The starting design is a nanobody that sits against a largely helical face of its target, a group-specific protein from the Bacillus cereus group.

Target sequence: MKQVKHNDFYFGKVKWNEMFEDELDLVNALKLIEIDKFKKNCNGYEFIEGFQKTLMRKGELSKPQMTQLKRLAKQVYKYHNNL

Starting nanobody: QVQLQESGGGLVQAGGSLRLSCAASGGMSLFETVAWFRQAPGKAREFAAGIRLSDGSTDYEDSVKGRFTISRDNAKNTMYLQMNSLKPEDTAVYYCAAGIFDFEEIPPGEEDYNYWGKGTQVTVSS

The predicted pose of the binder on its target:
């Protein structure tokens, strides 16, 4: 997981690969999310929970699911960095 | 959960102005895009204006371009739609919508927005 400055995160164009090293880093961060804690401070818990359930059942996300997870990368990053 | 609430609708004469507000309970800063859609009687709901919150870029449906301005106030978790030079064909229910997915552009389709307000009526009389 990469370091992102507070102002860049909130007011700049930050892409998923500026927050995470690669897809594996993002997937590992997804796996560590506790949904009840995520709900309190982040948006989109329904999608996060769905991705976690897919990983438990199938061991991987599909390419469209990975693309959608990348579109939520800011929420995942916010959760792990207490932003 | 996040709730969006529109206000500022009403009755106005053609050529007049209205300012719509959309307030987000829980904060506006984590949305990727906020947009206004509108639905005229008997018609499909259509994109009117949108703003991408990370960079402030905007997009407008052709029929409102130059007359409507979308803006934000991050300190108050509020988005605005300034509507000038209103016409009878602008009569519609106006909906605030917010998306949490980073599409890198403002999506024009309602299917890409995750949270919706209940709508506010705008009526433009001739």
């Amino acid at each position: 997981m990469k370091q992102v400055k507070h102002n860049d995160f909130y007011f700049g164009k930050v892409k998923w690969n500026e927050m995470f090293e690669d897809e594996l880093d993002l997937v590992n961060a997804l796996k560590l999310i506790e949904i009840d804690k995520f709900k309190k401070n982040c948006n989109g818990y329904e999608f996060i929970e769905g991705f976690q359930k897919t990983l438990m059942r199938k061991g991987e996300l599909s390419k469209p699911q990975m693309t959608q997870l990348k579109r939520l990368a800011k929420q995942v990053y916010k959760y792990h960095n207490n932003l | 959960q996040v709730q969006l609430q529109e206000s500022g609708g009403g009755l106005v004469q053609a050529g007049g102005s209205l300012r719509l507000s959309c307030a987000a309970s829980g904060g506006m800063s984590l949305f990727e895009t906020v947009a206004w859609f509108r639905q005229a009687p008997g018609k499909a709901r259509e994109f009117a204006a949108g703003i991408r919150l990370s960079d402030g870029s905007t997009d407008y449906e052709d029929s409102v371009k130059g007359r409507f301005t979308i803006s934000r106030d991050n300190a108050k978790n509020t988005m605005y739609l300034q509507m000038n030079s209103l016409k009878p064909e602008d009569t519609a229910v106006y909906y605030c919508a917010a998306g949490i997915f980073d599409f890198e552009e403002i999506p024009p389709g309602e299917e890409d927005y995750n949270y919706w307000g209940k709508g506010t009526q705008v009526t433009v009389s001739s």

Residues are numbered sequentially along each chain, not by an antibody scheme. All structures and outcomes here are computed predictions, and none has been checked by experiment.

The binder's CDR3 lays I100 against target N43, F47 and L72, and F101 against target F47, Q68, R71 and L72. Binder D102 and F103 both rest on target R71, with D102 also forming a backbone-to-backbone hydrogen bond to it. In CDR1, L30 touches target K78 and makes a backbone hydrogen bond to Q75. In CDR2, R52 lies near target K13, and D55 forms a salt bridge with that lysine. Framework Q1 leans on target Y45. This design is the current lead until a variant scores above it.

## Variant 1: F101V

What happens when F101V replaces a CDR3 ring with a small branched side chain?

The variant scores far below the current lead. The phenylalanine lies among target F47, Q68, R71 and L72, whereas the valine variant has no reliable placement. Valine is hydrophobic too, but probably too short to span this patch.

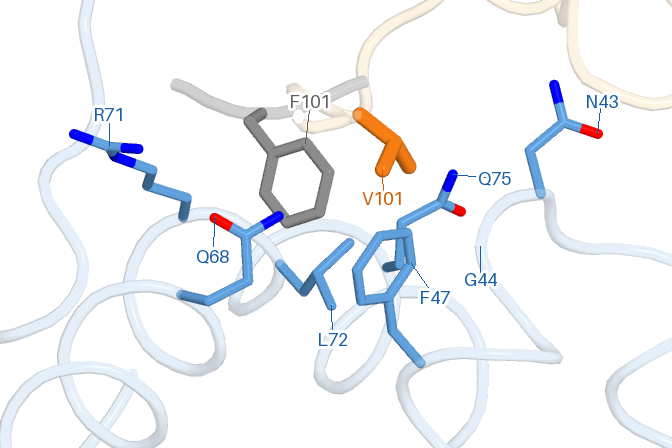
F101V, with the old side chain in gray, the new one in orange and target residues, including F47, Q68, R71 and L72, in blue. Here and below, any dashes link polar atoms that lie close in one sampled model; the text goes by what most predictions agree on, which may be fewer bonds.

## Variant 2: E104S

How does the design respond to E104S, which removes a charge from CDR3?

The predicted effect is negative. Binder E104 only grazes target K15, yet with serine the pose becomes uncertain. So slight a contact explains little, though longer-range attraction to the target's lysines may matter.

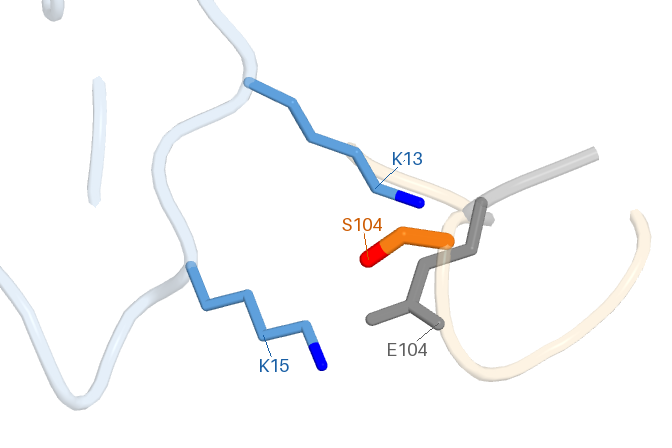
E104S beside target K13 and K15.

## Variant 3: D102L

What does D102L do by trading an acid for a hydrocarbon of similar shape?

It has a strongly negative predicted effect. Binder D102 lies against target R71 and pairs with its backbone; with leucine, no dependable complex emerges. Leucine has the same backbone groups, so the side chain seems to matter, perhaps because an acid suits the neighbouring arginine.

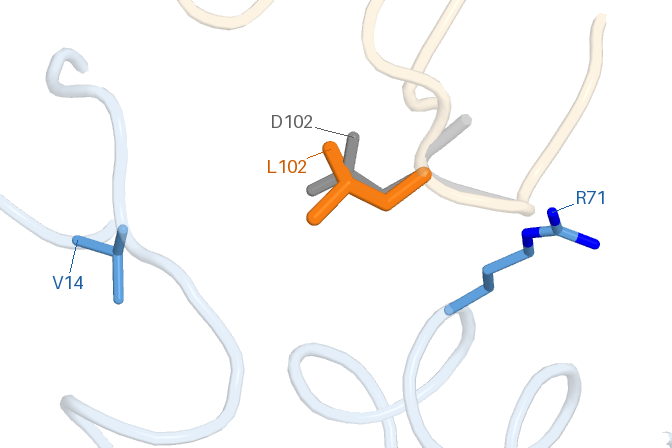
D102L near target V14 and R71, with the variant laid onto the earlier design's pose.

## Variant 4: R52E

What follows from reversing a CDR2 charge with R52E?

This variant scores far above the current lead and replaces it. The arginine holds a positive charge near target K13, while the glutamate just brushes that lysine. Elsewhere, binder Y115 comes to rest on target N43. With no new salt bridge, relief of repulsion is the likeliest reason for the gain.

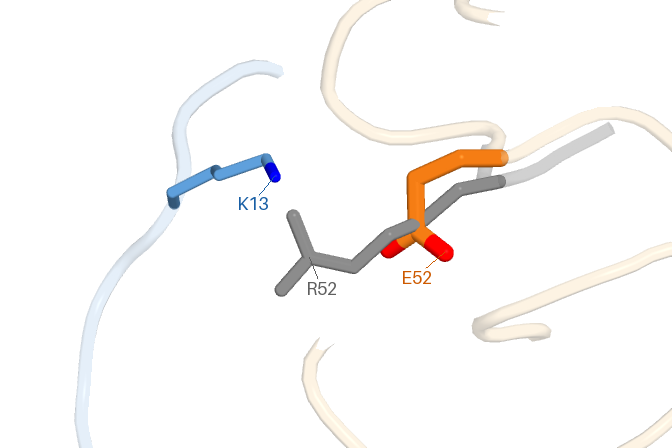
R52E next to target K13.

## Variant 5: D102S

With R52E carried forward, how does the small polar side chain of D102S fare in CDR3?

It falls far below the current lead. The aspartate's contacts with target R71 give way to an unresolved pose. Polarity alone apparently cannot stand in for aspartate's charge and shape.

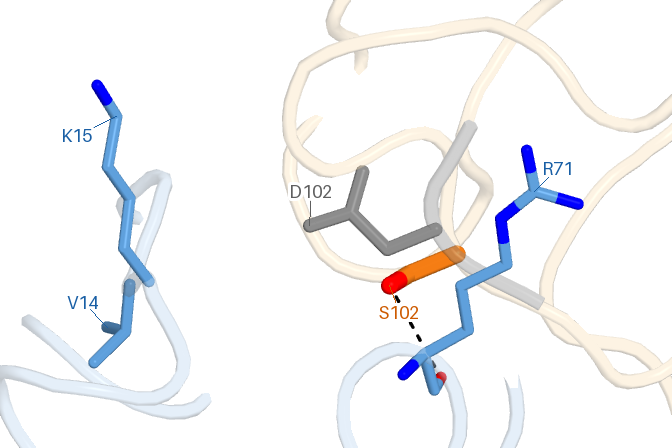
D102S with target V14, K15 and R71.

## Variant 6: D55Y

What comes of D55Y, which puts an aromatic ring in place of a CDR2 acid?

The variant scores below the current lead. Tyrosine lies against target G12 and K13 and hydrogen bonds to the K13 backbone, while binder S54 gains a hydrogen bond to target K74. The aspartate's salt bridge with K13 is gone, however, and seems to be worth more than these additions.

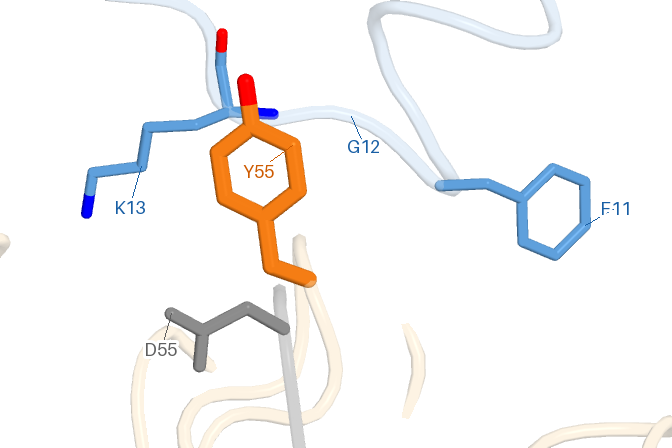
D55Y alongside target F11, G12 and K13.

## Variant 7: S29R

How does S29R, bringing a long positive side chain into CDR1, affect the design?

The predicted effect is positive, and S29R joins R52E in the current lead. Serine hardly reaches target Y10, but arginine hydrogen bonds to the backbones of target K39, K40 and C42 and lies along N41 and N43. Its tip carries several hydrogen bond donors, a plausible match for clustered backbone carbonyls.

Other contacts appear too: binder L30 bonds through its backbone to target N43, binder S54 pairs backbones with target G12, and binder N74 meets target F11.

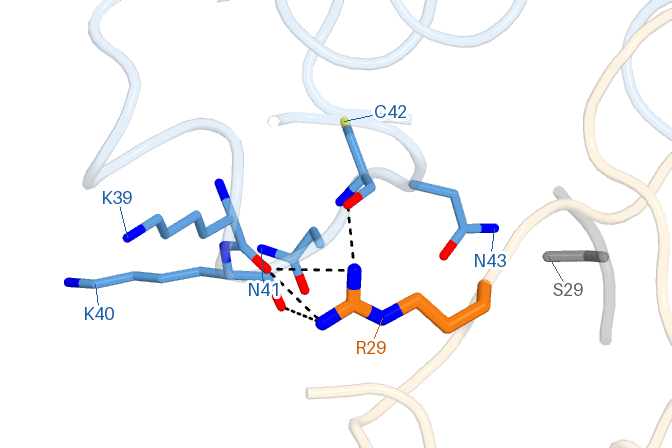
S29R by target K39 through N43, with the old binder laid onto the new pose.

## Variant 8: F31E

What is the result of F31E, which turns a CDR1 ring into an acid?

The variant lands far below the current lead. Phenylalanine only skims target N43, whereas glutamate hydrogen bonds to N43 and Q75 and forms a salt bridge with K78. Meanwhile binder R29 gains a backbone hydrogen bond to target N43 but loses its packing there and its bonds to K39 and C42, and ends up near the positive K78. The new contacts seem to come at the cost of a better loop arrangement.

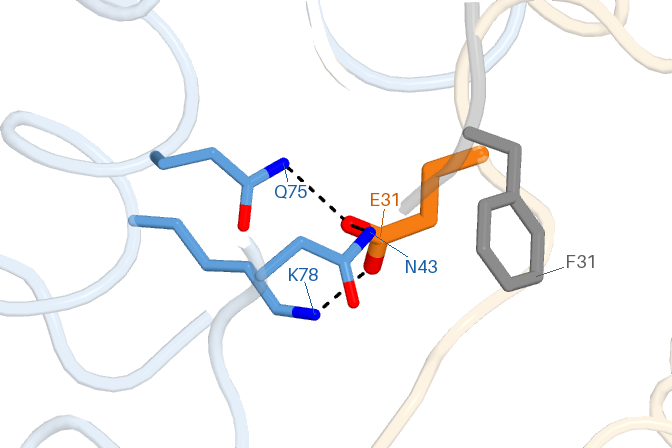
F31E among target N43, Q75 and K78.

## Variant 9: R29Y

What changes when R29Y offers the target a different large side chain in CDR1?

The predicted effect is large and negative. The arginine's bonds to target K39, K40 and C42 give way to a glancing contact with Y10, and binder S54 loses its bond to target G12. A rigid ring with one hydroxyl presumably cannot reproduce that network.

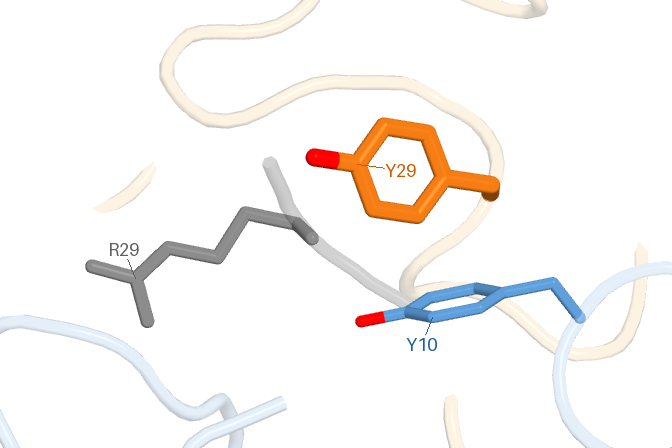
R29Y near target Y10, with the old binder laid onto the new pose.

## Variant 10: D102Y

Where does D102Y, with its polar ring in CDR3, leave the design?

It scores below the current lead. Tyrosine keeps the backbone hydrogen bond with target R71 but no longer nestles against that residue. The setback is milder than with leucine or serine, though the backbone bond alone seems insufficient.

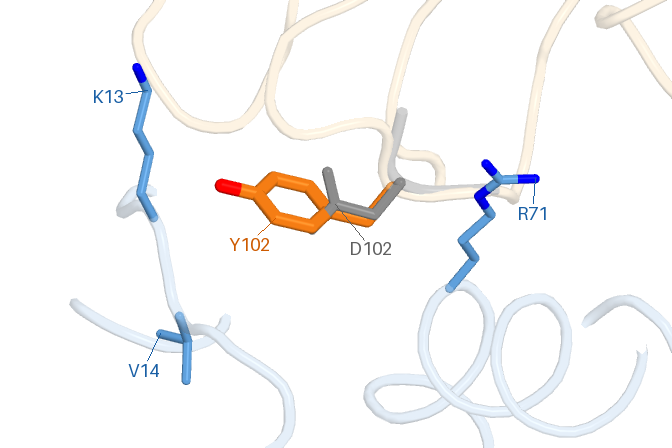
D102Y beside target K13, V14 and R71.

## Variant 11: D102W

How does the larger ring system of D102W compare?

The predicted effect is strongly negative. Where aspartate holds onto target R71, tryptophan yields no trustworthy pose. Its bulk may be hard to house, but the contacts do not show why tyrosine is better tolerated.

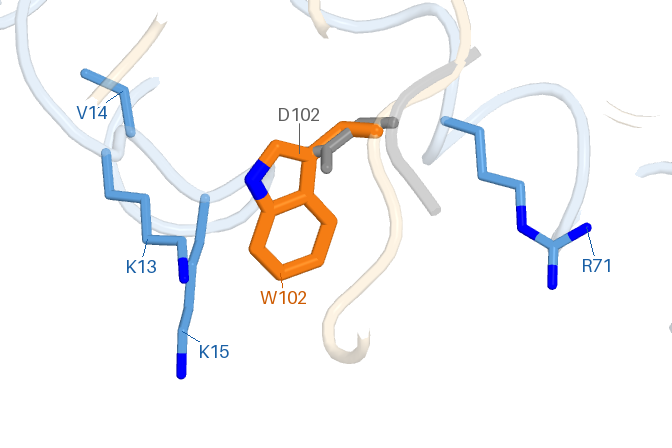
D102W with target K13, V14, K15 and R71.

## Variant 12: S54D, D102R, F103H

What happens when S54D in CDR2 is combined with D102R and F103H in CDR3?

Together they score far below the current lead. Beforehand, binder S54 contacts target G12 and K13, and binder D102 and F103 rest on target R71; afterwards, the nanobody cannot be placed with confidence. Repulsion between the new arginine and target R71 is plausible, but no single edit can be blamed.

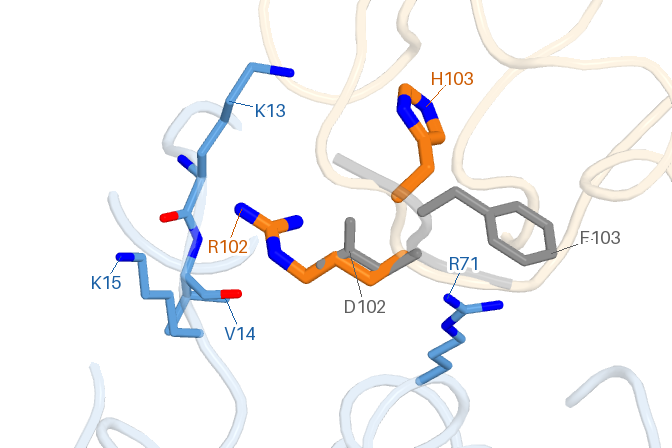
D102R and F103H near target K13, V14, K15 and R71.

## Variant 13: L30F, F101L, Y115L

What do L30F, F101L and Y115L do by adding a ring to CDR1 and taking two from CDR3?

Their joint predicted effect is sharply negative. Binder L30 sits among target F9, Y10, K74, Q75 and K78, binder F101 covers the patch around target F47, and binder Y115 touches target N43. The variant has no convincing pose, suggesting that shape matters at one or more of these sites.

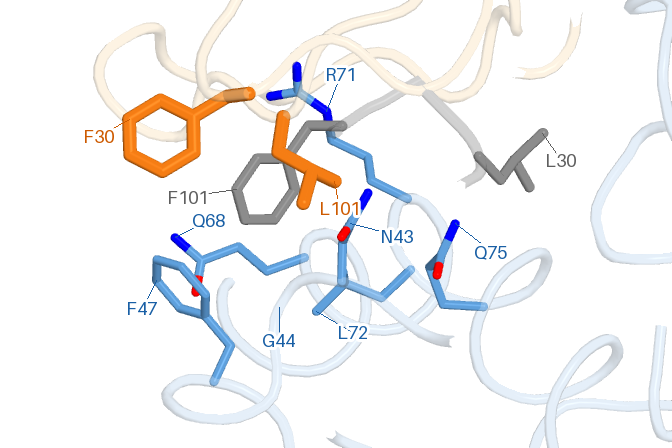
F101L and L30F with target residues including N43, F47, R71, L72 and Q75.

## Variant 14: F31G

How does the design take F31G, which removes a CDR1 side chain altogether?

It drops far below the current lead. Binder F31 makes only faint contact with target N43, so direct contacts do not explain why the glycine variant lacks a settled pose. Since glutamate also fares poorly, hydrophobic bulk here may support the loop's shape.

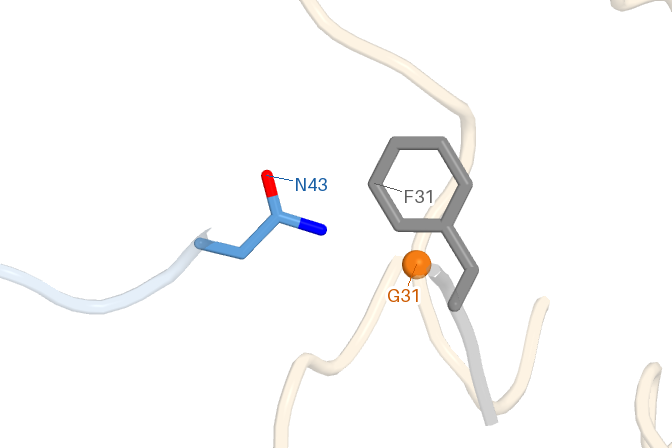
F31G next to target N43.

## Variant 15: F101H

What does F101H bring, with a smaller, more polar ring in CDR3?

It brings a large negative predicted effect. Phenylalanine's fit against target F47, Q68, R71 and L72 is replaced by an uncertain placement. A ring alone appears inadequate, probably because F47 and L72 favor a nonpolar partner.

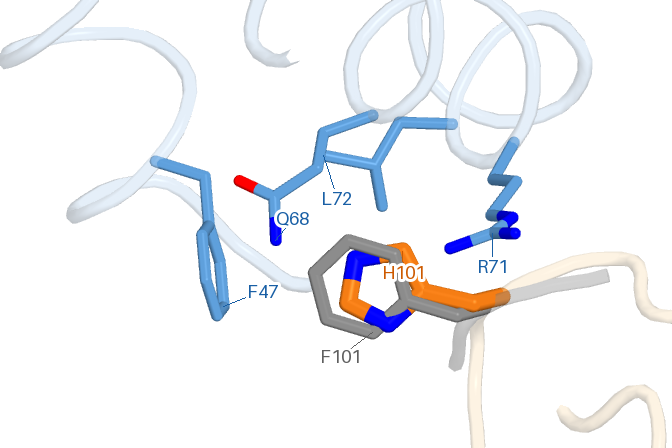
F101H among target F47, Q68, R71 and L72.

## Variant 16: R29L

What is the effect of making a CDR1 side chain nonpolar through R29L?

The variant scores below the current lead. Leucine's side chain cannot donate hydrogen bonds to the target backbone at K39, K40 and C42, and it finds no lasting contact of its own. Binder S54 also loses its bond to target G12, and binder N74 leaves target F11.

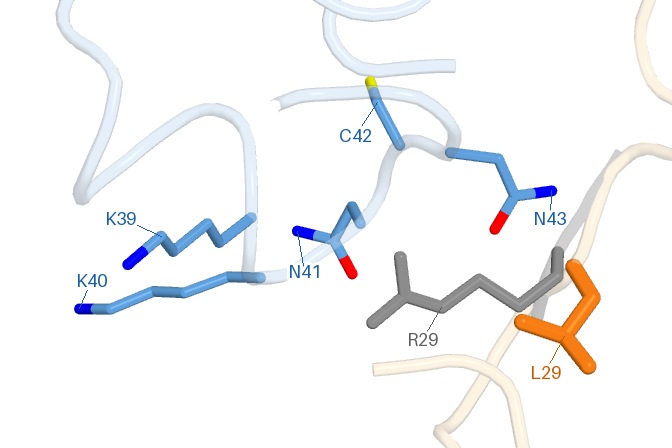
R29L beside target K39 through N43.

## Variant 17: M28D, F31L, F103M

How do M28D and F31L in CDR1 fare together with F103M in CDR3?

The predicted effect is positive, and all three enter the current lead. Binder M28 scarcely meets target N41 and K78, while D28 makes a salt bridge and a backbone hydrogen bond with K78. Binder L31 still grazes target N43, and binder M103 keeps the contact with target R71. Binder Y115 gains a hydrogen bond to target N43, although binder S54 loses its bond to target G12. The salt bridge is a tempting explanation, but no variant isolates it.

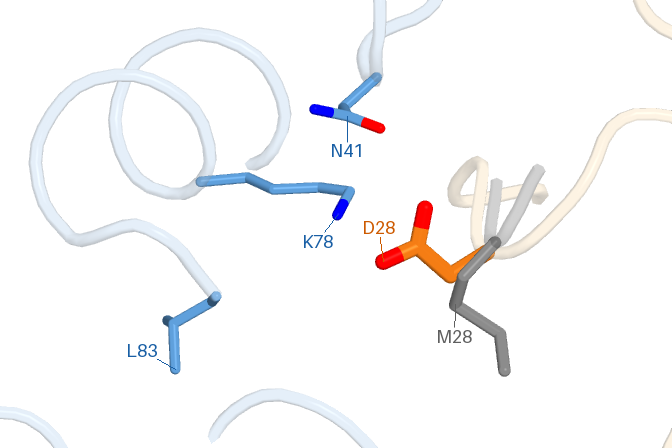
M28D with target N41, K78 and L83.

## Variant 18: F101N

What happens when F101N places a small amide in CDR3?

The variant scores far below the current lead. With phenylalanine gone from target F47, Q68, R71 and L72, no credible pose remains. As with valine and histidine, the missing feature is probably a broad nonpolar surface.

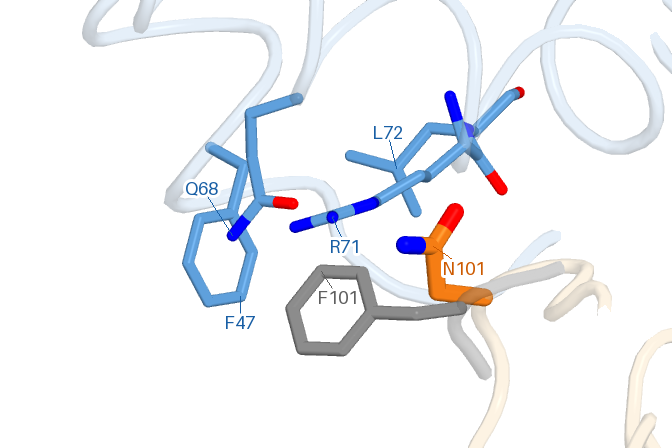
F101N by target F47, Q68, R71 and L72, with the variant laid onto the earlier design's pose.

## Variant 19: R29I, F101L, Y115S

What results from shrinking side chains in CDR1 and CDR3 with R29I, F101L and Y115S?

The predicted effect is heavily negative. The original residues engage, respectively, the target backbone around K40, the F47 patch and N43, and the variant finds no reliable position. The loss agrees with the single edits at binder positions 29 and 101, but each edit's share is unknown.

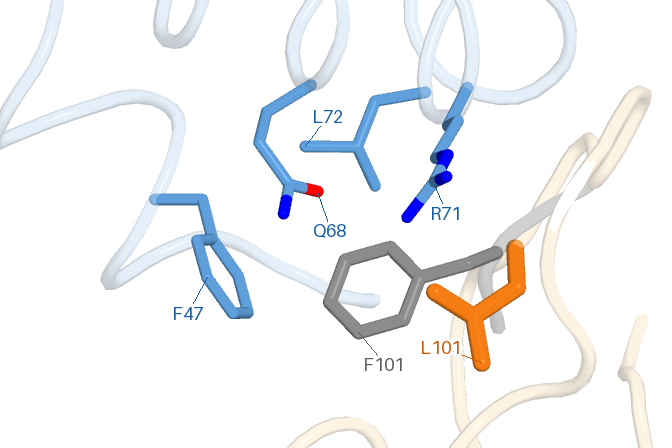
F101L near target F47, Q68, R71 and L72.

## What the target wants

The best design overall is variant 17, which carries M28D, S29R, F31L, R52E and F103M. It scores far above the starting design, and its interface is predicted with confidence.

Final nanobody: QVQLQESGGGLVQAGGSLRLSCAASGGDRLLETVAWFRQAPGKAREFAAGIELSDGSTDYEDSVKGRFTISRDNAKNTMYLQMNSLKPEDTAVYYCAAGIFDMEEIPPGEEDYNYWGKGTQVTVSS

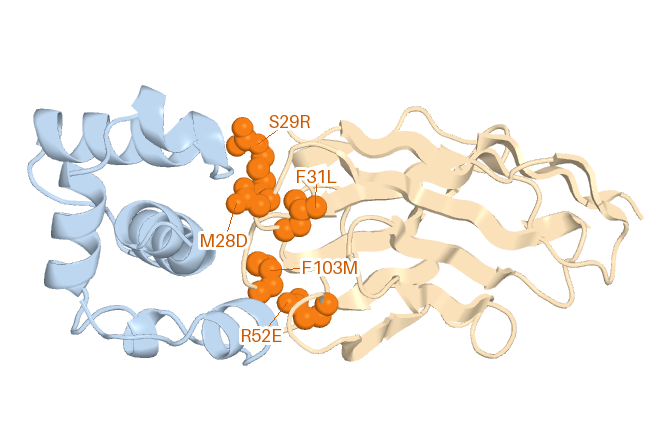
The whole final complex, with the target in pale blue, the binder in pale orange and side chains that differ from the start as orange spheres.

In CDR3, the predictions favor phenylalanine at 101, covering target F47, Q68, R71 and L72, with the hydrophobic I100 beside it. They prefer aspartate at 102, against target R71, over every replacement tried. Position 103 can meet that arginine with phenylalanine or methionine, while binder Y115 supplies packing and a hydrogen bond at target N43.

In CDR1, they favor arginine at 29 to bond with the target backbone at K39, K40 and C42. Binder L30 provides broad packing, and a sizeable hydrophobic residue is preferred at 31 despite its slight contact.

Near the target's lysines, the predictions generally favor acids: binder E52 and D55 by target K13, binder E104 by target K15 and, less certainly, binder D28 by target K78. That preference depends on position, as the gain from S29R and the loss from F31E show. The predictions argue against a positive charge at binder position 52, a smaller or more polar residue at 101, and edits that add contacts while sacrificing the D55 salt bridge or the hydrogen bonds of R29.